Designing a nanobody against Piscirickettsia spermidine N(1)-acetyltransferase

The target was spermidine N(1)-acetyltransferase from Piscirickettsia, possibly a single domain of it.

Target sequence: MDIYIRGYESNDAEDLHRIFSQKSVYSNTFQLPTPSLDKIIAKYQQRLEHNNQYSFVAVDKQLDQVIGESTISIPDTLRRSHSASFGIIVDENYRGQGIGSLLTCHVIDFCFNWLGKIRIELEVYSQNQAAIALYEKHGFKIEGHCKNYALYQGKYTDGYLMAKLKED

Starting nanobody, numbered sequentially along the chain like the target: QVQLQESGGGLVQAGGSLRLSCAASGSISSIYGMGWYRQAPGKEREFVAAIYRSGTTKYADSVKGRFTISRDNAKNTVYLQMNSLKPEDTAVYYCAVLNENDVANPYWGQGTQVTVSS

A model of the two together, with the target as the first chain:
Amino acid sequence: MDIYIRGYESNDAEDLHRIFSQKSVYSNTFQLPTPSLDKIIAKYQQRLEHNNQYSFVAVDKQLDQVIGESTISIPDTLRRSHSASFGIIVDENYRGQGIGSLLTCHVIDFCFNWLGKIRIELEVYSQNQAAIALYEKHGFKIEGHCKNYALYQGKYTDGYLMAKLKED
Amino acid sequence: QVQLQESGGGLVQAGGSLRLSCAASGSISSIYGMGWYRQAPGKEREFVAAIYRSGTTKYADSVKGRFTISRDNAKNTVYLQMNSLKPEDTAVYYCAVLNENDVANPYWGQGTQVTVSS
Repeated sequence: MDIYIRGYESNDAEDLHRIFSQKSVYSNTFQLPTPSLDKIIAKYQQRLEHNNQYSFVAVDKQLDQVIGESTISIPDTLRRSHSASFGIIVDENYRGQGIGSLLTCHVIDFCFNWLGKIRIELEVYSQNQAAIALYEKHGFKIEGHCKNYALYQGKYTDGYLMAKLKED
Repeated sequence: QVQLQESGGGLVQAGGSLRLSCAASGSISSIYGMGWYRQAPGKEREFVAAIYRSGTTKYADSVKGRFTISRDNAKNTVYLQMNSLKPEDTAVYYCAVLNENDVANPYWGQGTQVTVSS
């Protein structure tokens, strides 16, 4: 399977709406079920216009379909400008094919080597063991346990704050 | 589960035009979009154009400005208007139906030959 990463383009919103509509995807993010295409378009348009946000997509080269996404966010606060945060989504039909690792590696390289950041952060629900394992494999460590972090199917789930620090 | 009827291929001189059609029938409740792909001899199949359920369109860079995809919702038919054809456009053109529940496995048509003579 030939998969490559490129910058987000406006036409990608259709594929991202499809991915966010998947139960495993919206359940493990802040996305509400049954997402609006117009709201997804508006969200990513605002990200394109924001100087401190960088969105990337993973593409199935043969089908030219977006199958994953990550957005890097830089805080506007000067005393936190050494850090970045990010999230990842992957099409549930492409799970187990290394796409999450590809996106994570891209984020790490982009943040450390091209943005000059020394700290990369993320938040993940405590029940999302696959994502936690992915991030630990790439050197992220749990730094915080957030009780009742988010509503999940009528009950509150905990979340973890995870971070990777640039070594050397 | 989905049946695809492609038509409109043929032989045309460089600079000419062709219009491809693809009618979809059968169990179509999970259609995310419809598109066109092409495969030249000795090459891998490549994306040409797609139209999503929403009406949004997407084009490969090599065909932007020359090809137009459109849809007749009443007929479940997509069209590819191909203008300013070049010898490089010679290929078998495949209609594809994108299944929102398994986008890695589109439903494929049998293909229609497009030949552009110099």

Every structure and every effect on binding described here was computed, and none was measured.

In round 1, the nanobody received T56->S, N99->R and A104->P, which together were predicted to weaken binding greatly. In the starting design, T56 in CDR2 lay against target E14 and hydrogen-bonded to it. In CDR3, A104 rested on target Y94, while N99 had no stable partner. The variant could not be placed reliably on the target, so its contacts were unknown and no single substitution could be blamed. The starting design remained the parent sequence.

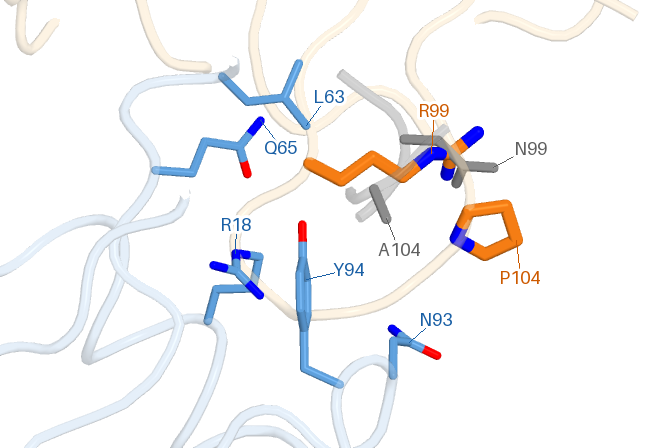
A104->P and N99->R, overlaid on the parent's pose near target R18, L63, Q65, N93 and Y94, with old side chains gray, new ones orange and target residues blue. Each close-up shows one of several predicted models, with close polar atoms joined by dashes; the text counts only contacts that most of the models share.

Round 2 tried S54->L in CDR2, and predicted binding strengthened greatly. Serine had offered a hydrogen bond to target E14. Leucine bonded to E14 through its backbone and laid its side chain against both E14 and target L37, probably burying nonpolar surface that serine was too small to cover. Nearby, nanobody Y52 gained a hydrogen bond to target Q65, the R53 backbone bonded to E14, and T56 met target N11, although K58 lost its bonds to target D64. This variant became the parent sequence.

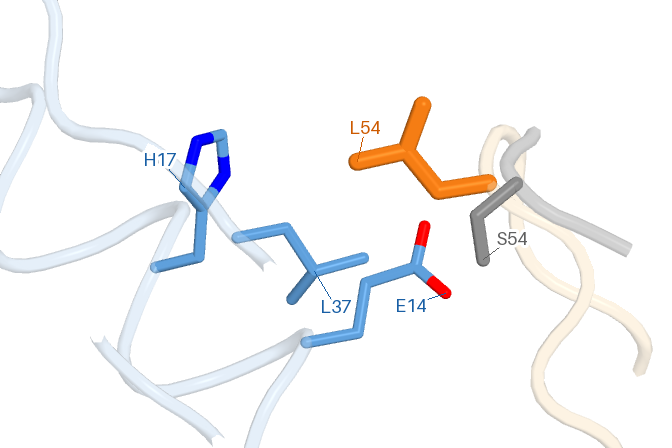
S54->L beside target E14, H17 and L37.

Round 3 made the CDR3 substitution D102->N, which was predicted to weaken binding sharply. The aspartate had only grazed target N93, and the variant had no dependable pose. Such a marginal contact did not explain the loss, and the parent sequence was kept.

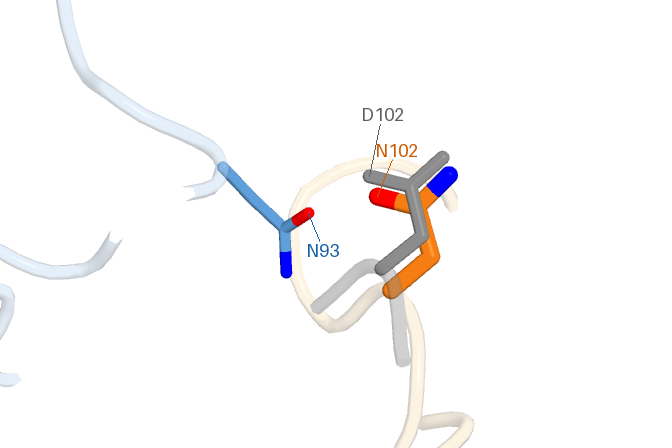
D102->N beside target N93.

For Y32->E, T56->P and P106->T in round 4, the prediction was much weaker binding, and they were discarded. Y32 in CDR1 had hydrogen-bonded to target D15 and the backbone of E14 and D15, while leaning on E14 and R18. T56 had gripped E14, and P106 in CDR3 had covered target L63. No clear pose emerged. Glutamate may have been repelled by the acidic helix, and proline lacks both threonine's hydroxyl and its backbone NH, but these effects could not be separated.

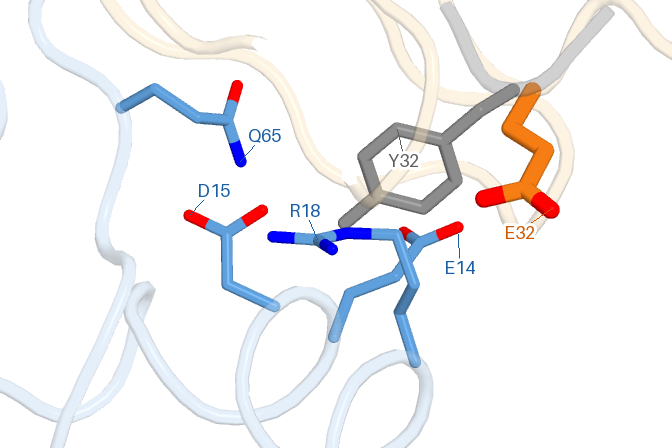
Y32->E, overlaid on the parent's pose near target E14, D15, R18 and Q65.

Round 5 combined L98->R, N99->S and D102->N in CDR3, and the set was predicted to strengthen binding. L98 had scarcely reached target Q65, whereas the longer, polar arginine hydrogen-bonded to it, and nanobody Y52 gave up its own bond to Q65. S99 still had no lasting contact, and N102 only brushed target N93. The arginine was a plausible contributor, though it was not introduced alone. D102->N had been costly by itself, so its effect apparently depended on its neighbours. All three entered the parent sequence.

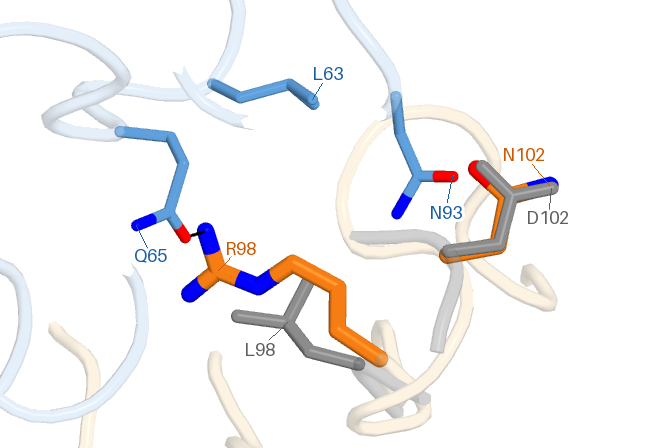
L98->R and D102->N with target L63, Q65 and N93.

In round 6, T56->Q and K58->H were predicted to weaken binding substantially and were dropped. By now K58 in CDR2 lay against target N11 and formed salt bridges with D12 and D15, despite the positive target R6 nearby. Histidine is shorter and mostly neutral, so it would probably give up those bridges, while glutamine may not have reproduced the close fit of T56 against target E14. The variant's placement was too uncertain to check either idea.

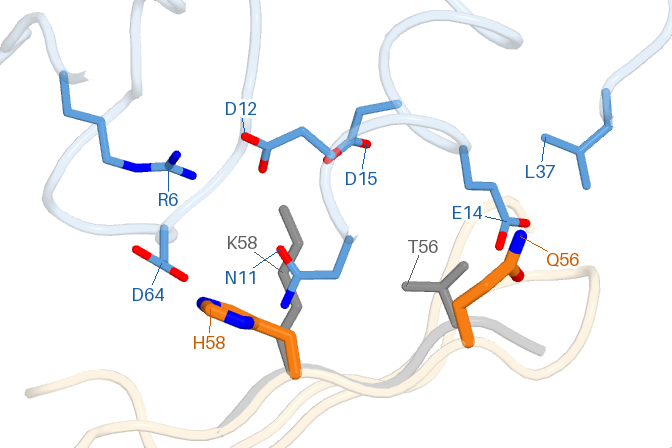
K58->H and T56->Q, overlaid on the parent's pose near target R6, N11, D12, E14, D15 and D64.

Round 7 introduced Y32->F, V103->A and A104->D, and predicted binding weakened markedly. Phenylalanine lacked the hydroxyl with which Y32 bonded to target E14 and D15. In CDR3, alanine trimmed a valine that had rested on target R18 and Q65, and aspartate put a charge where A104 had met target Y94. Any of these could have mattered, since no trustworthy pose was found. The parent sequence stood.

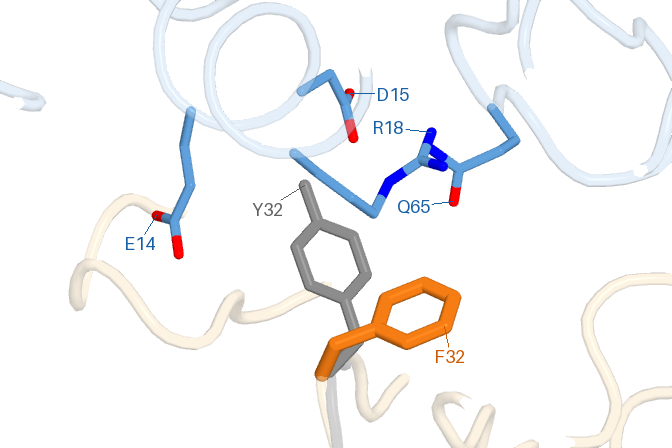
Y32->F, overlaid on the parent's pose near target E14, D15, R18 and Q65.

The reversion L54->S in round 8 was predicted to weaken binding greatly, so leucine stayed. Serine hydrogen-bonded to target E14 but no longer nestled against E14 and L37. The backbones of nanobody R53 and T56 also let go of E14, and T56 left target N11. K58 regained its bonds to target D64 and the V103 backbone bonded to target Q65, without making up the loss. Rounds 2 and 8 together suggested that leucine helped seat the whole CDR2 loop.

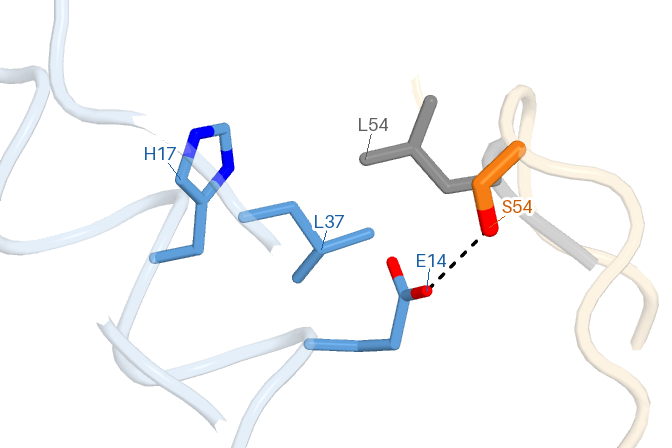
L54->S beside target E14, H17 and L37.

Round 9 tested R53->G, T56->H and R98->G, with much weaker binding predicted and no settled pose. In the parent sequence, which was retained, the R53 backbone and T56 bonded to target E14, and R98 bonded to target Q65. The glycines may have loosened their loops, position 98 lost its bonding side chain, and histidine may have fitted poorly in threonine's place.

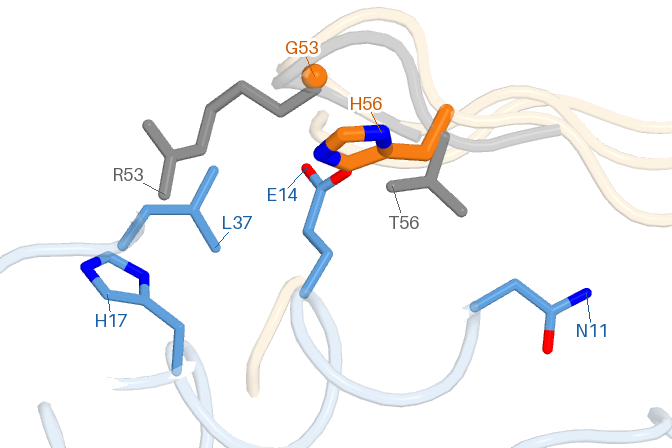
T56->H and R53->G, overlaid on the parent's pose near target N11, E14, H17 and L37.

Y52->F, K58->G and V103->A followed in round 10 and were predicted to weaken binding severely. Y52 had only skimmed the target at this stage, but K58 had paired with target D12 and D15, and V103 had lain against target R18 and Q65. Removing that charge and bulk offered a likely explanation, although the variant's binding mode was unresolved. None was carried forward.

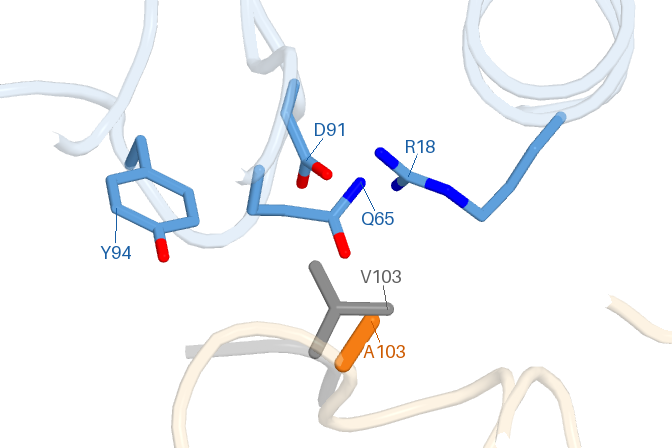
V103->A, overlaid on the parent's pose near target R18, Q65, D91 and Y94.

In round 11, G33->N in CDR1 and T57->I in CDR2 were predicted to strengthen binding. G33 had lacked a steady partner and N33 only grazed target Q65, while position 57 stayed at the fringe of target N11. The clearer changes lay elsewhere: nanobody Y52 settled against target D15 and hydrogen-bonded to it, and the R53 backbone lost its bond to target E14. The pair may therefore have acted indirectly, by adjusting the loops. Both joined the parent sequence.

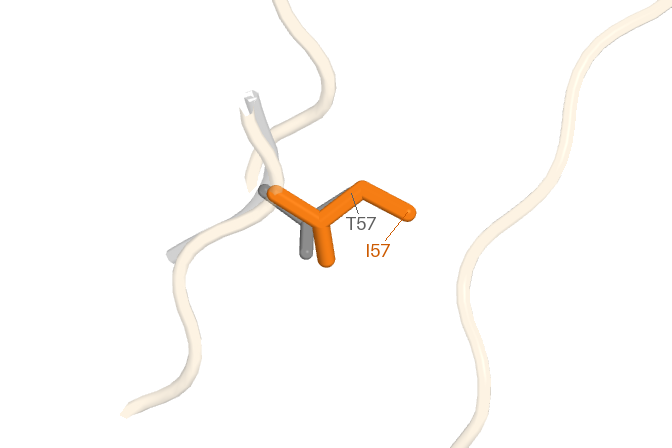
T57->I, with no target residue near enough to be drawn.

Round 12 changed only Y32->R, which was predicted to weaken binding greatly and was not kept. Arginine might seem suited to target E14 and D15, but the tyrosine had also rested on target R18, which could repel it. With no reliable pose, the inference was limited: a rigid ring presenting a hydroxyl seemed to suit this site, consistent with the glutamate and phenylalanine variants.

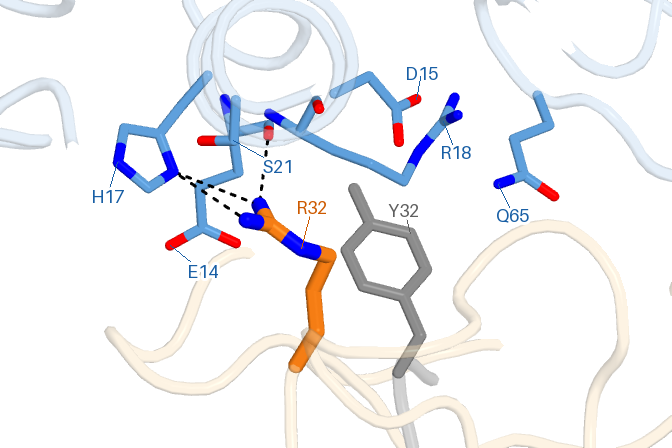
Y32->R among target E14, D15, H17, R18, S21 and Q65.

With R98->D in round 13, predicted binding weakened steeply, and arginine was retained. R98 had by then been hydrogen-bonding to both target Q65 and the backbone of L63. Aspartate is much shorter and cannot donate a hydrogen bond to a backbone carbonyl, which may be why the variant found no convincing position on the target.

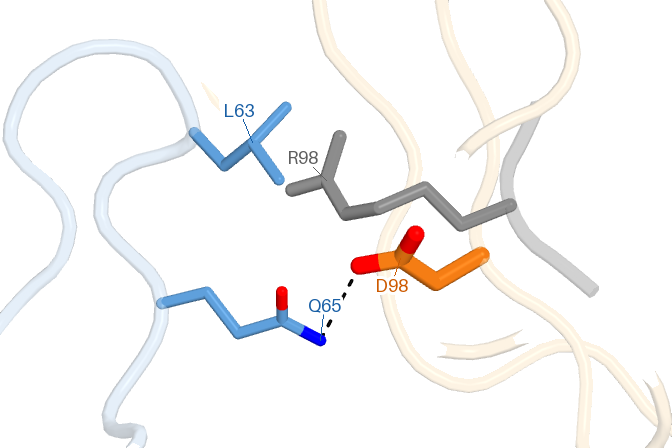
R98->D beside target L63 and Q65.

Round 14 paired T56->V with R98->T, and these were predicted to weaken binding considerably. Valine, shaped like threonine, still lay against target N11 and E14 and kept the backbone bond to E14, but lost the hydroxyl's bond. T98 hardly reached target Q65 and made neither of arginine's hydrogen bonds. Nanobody N101 also released target N93, and V103 left Q65. Lost polar contacts at either substituted position could have been responsible. The parent sequence was unchanged.

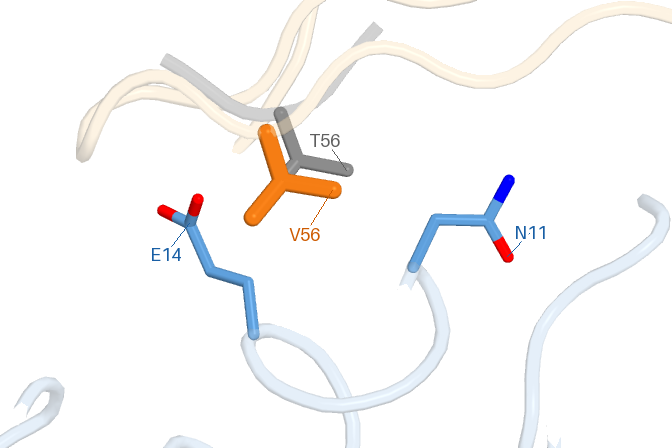
T56->V beside target N11 and E14.

In round 15, L54->V and T56->R were predicted to weaken binding strongly and were set aside. The shorter valine may have fallen short of target L37, which leucine had reached, and arginine may have been too large for threonine's place against target N11 and E14. The pose was too doubtful to confirm either.

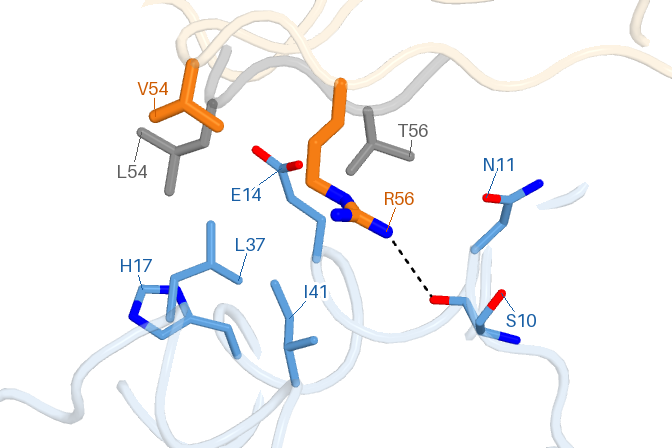
T56->R and L54->V with target S10, N11, E14, H17, L37 and I41.

N101->G in CDR3, tried in round 16, was predicted to leave binding essentially unchanged. Asparagine and glycine both hydrogen-bonded to target N93 through the backbone, so the side chain appeared dispensable. The parent sequence kept N101.

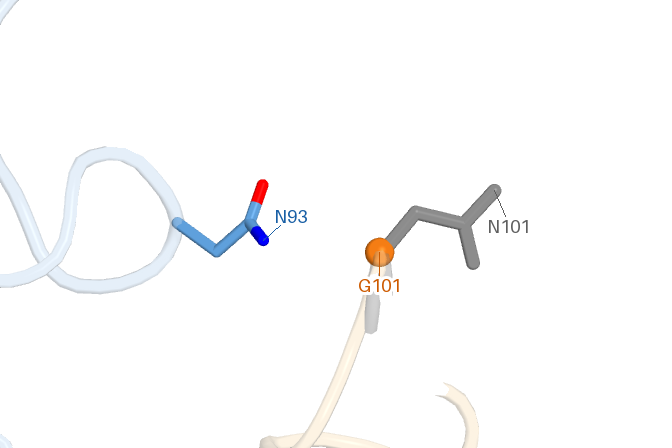
N101->G beside target N93.

Round 17 brought Y52->K and R53->S, which were predicted to weaken binding. Lysine still lay against target E14 and D15 and replaced tyrosine's hydrogen bond to D15 with a salt bridge. Unlike R53, which had only brushed E14, S53 bonded to it through the backbone, and nanobody Y32 also gained contact with E14. However, K58 left target N11, D12 and D15 and paired with D64. The new lysine may have displaced K58 by competing for D15, though it was not tested alone. Neither substitution was kept.

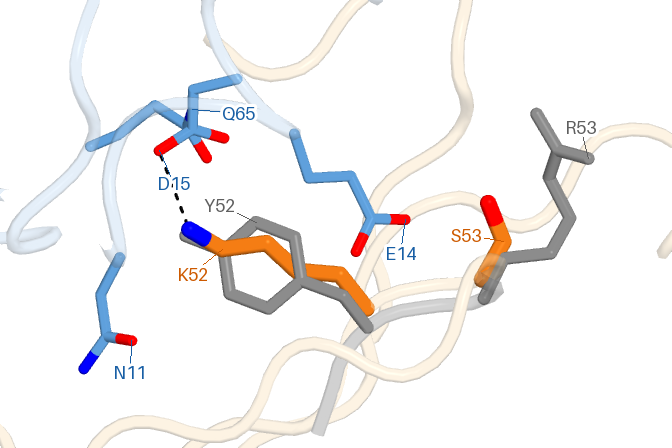
Y52->K and R53->S with target N11, E14, D15 and Q65.

The best design overall was the parent sequence from round 11, carrying G33->N, S54->L, T57->I, L98->R, N99->S and D102->N. It had a confidently modelled interface and was predicted to bind far more strongly than the starting nanobody.

Final sequence: QVQLQESGGGLVQAGGSLRLSCAASGSISSIYNMGWYRQAPGKEREFVAAIYRLGTIKYADSVKGRFTISRDNAKNTVYLQMNSLKPEDTAVYYCAVRSENNVANPYWGQGTQVTVSS

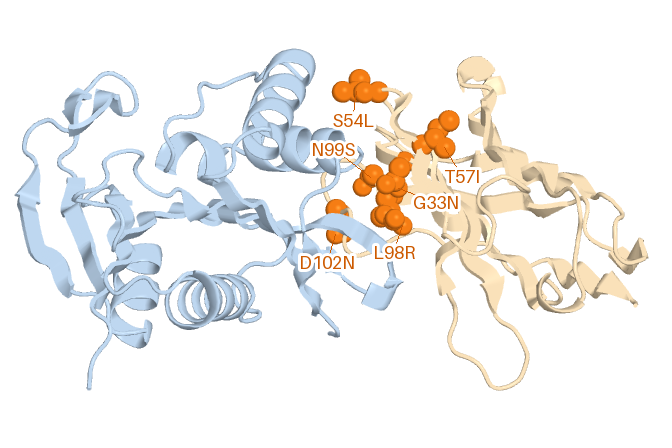
The final complex, with the target pale blue, the nanobody pale orange and side chains that differ from the start as orange spheres.

The predictions favored a binder that gripped the target's acidic helix around E14 and D15 with a mix of hydrogen bonds and nonpolar contact. The best single-substitution evidence supported leucine at nanobody position 54 against target E14 and L37, tyrosine at 32 between D15 and R18, and a long hydrogen-bond donor, arginine, at 98 facing L63 and Q65. Combined substitutions gave less certain support for threonine at 56 on E14, tyrosine at 52 on D15, lysine at 58 for D12 and D15, and compact nonpolar residues at 103 and 104 against R18 and Y94.

Nanobody P106 and the framework aromatics Y37, F47 and W108 covered target L63 and D64, but were never varied individually, while position 101 appeared to need only its backbone. The predictions disfavored shrinking L54, putting a charge at 32, shortening R98 or reversing its charge, and adding positive residues simply because the target surface was acidic.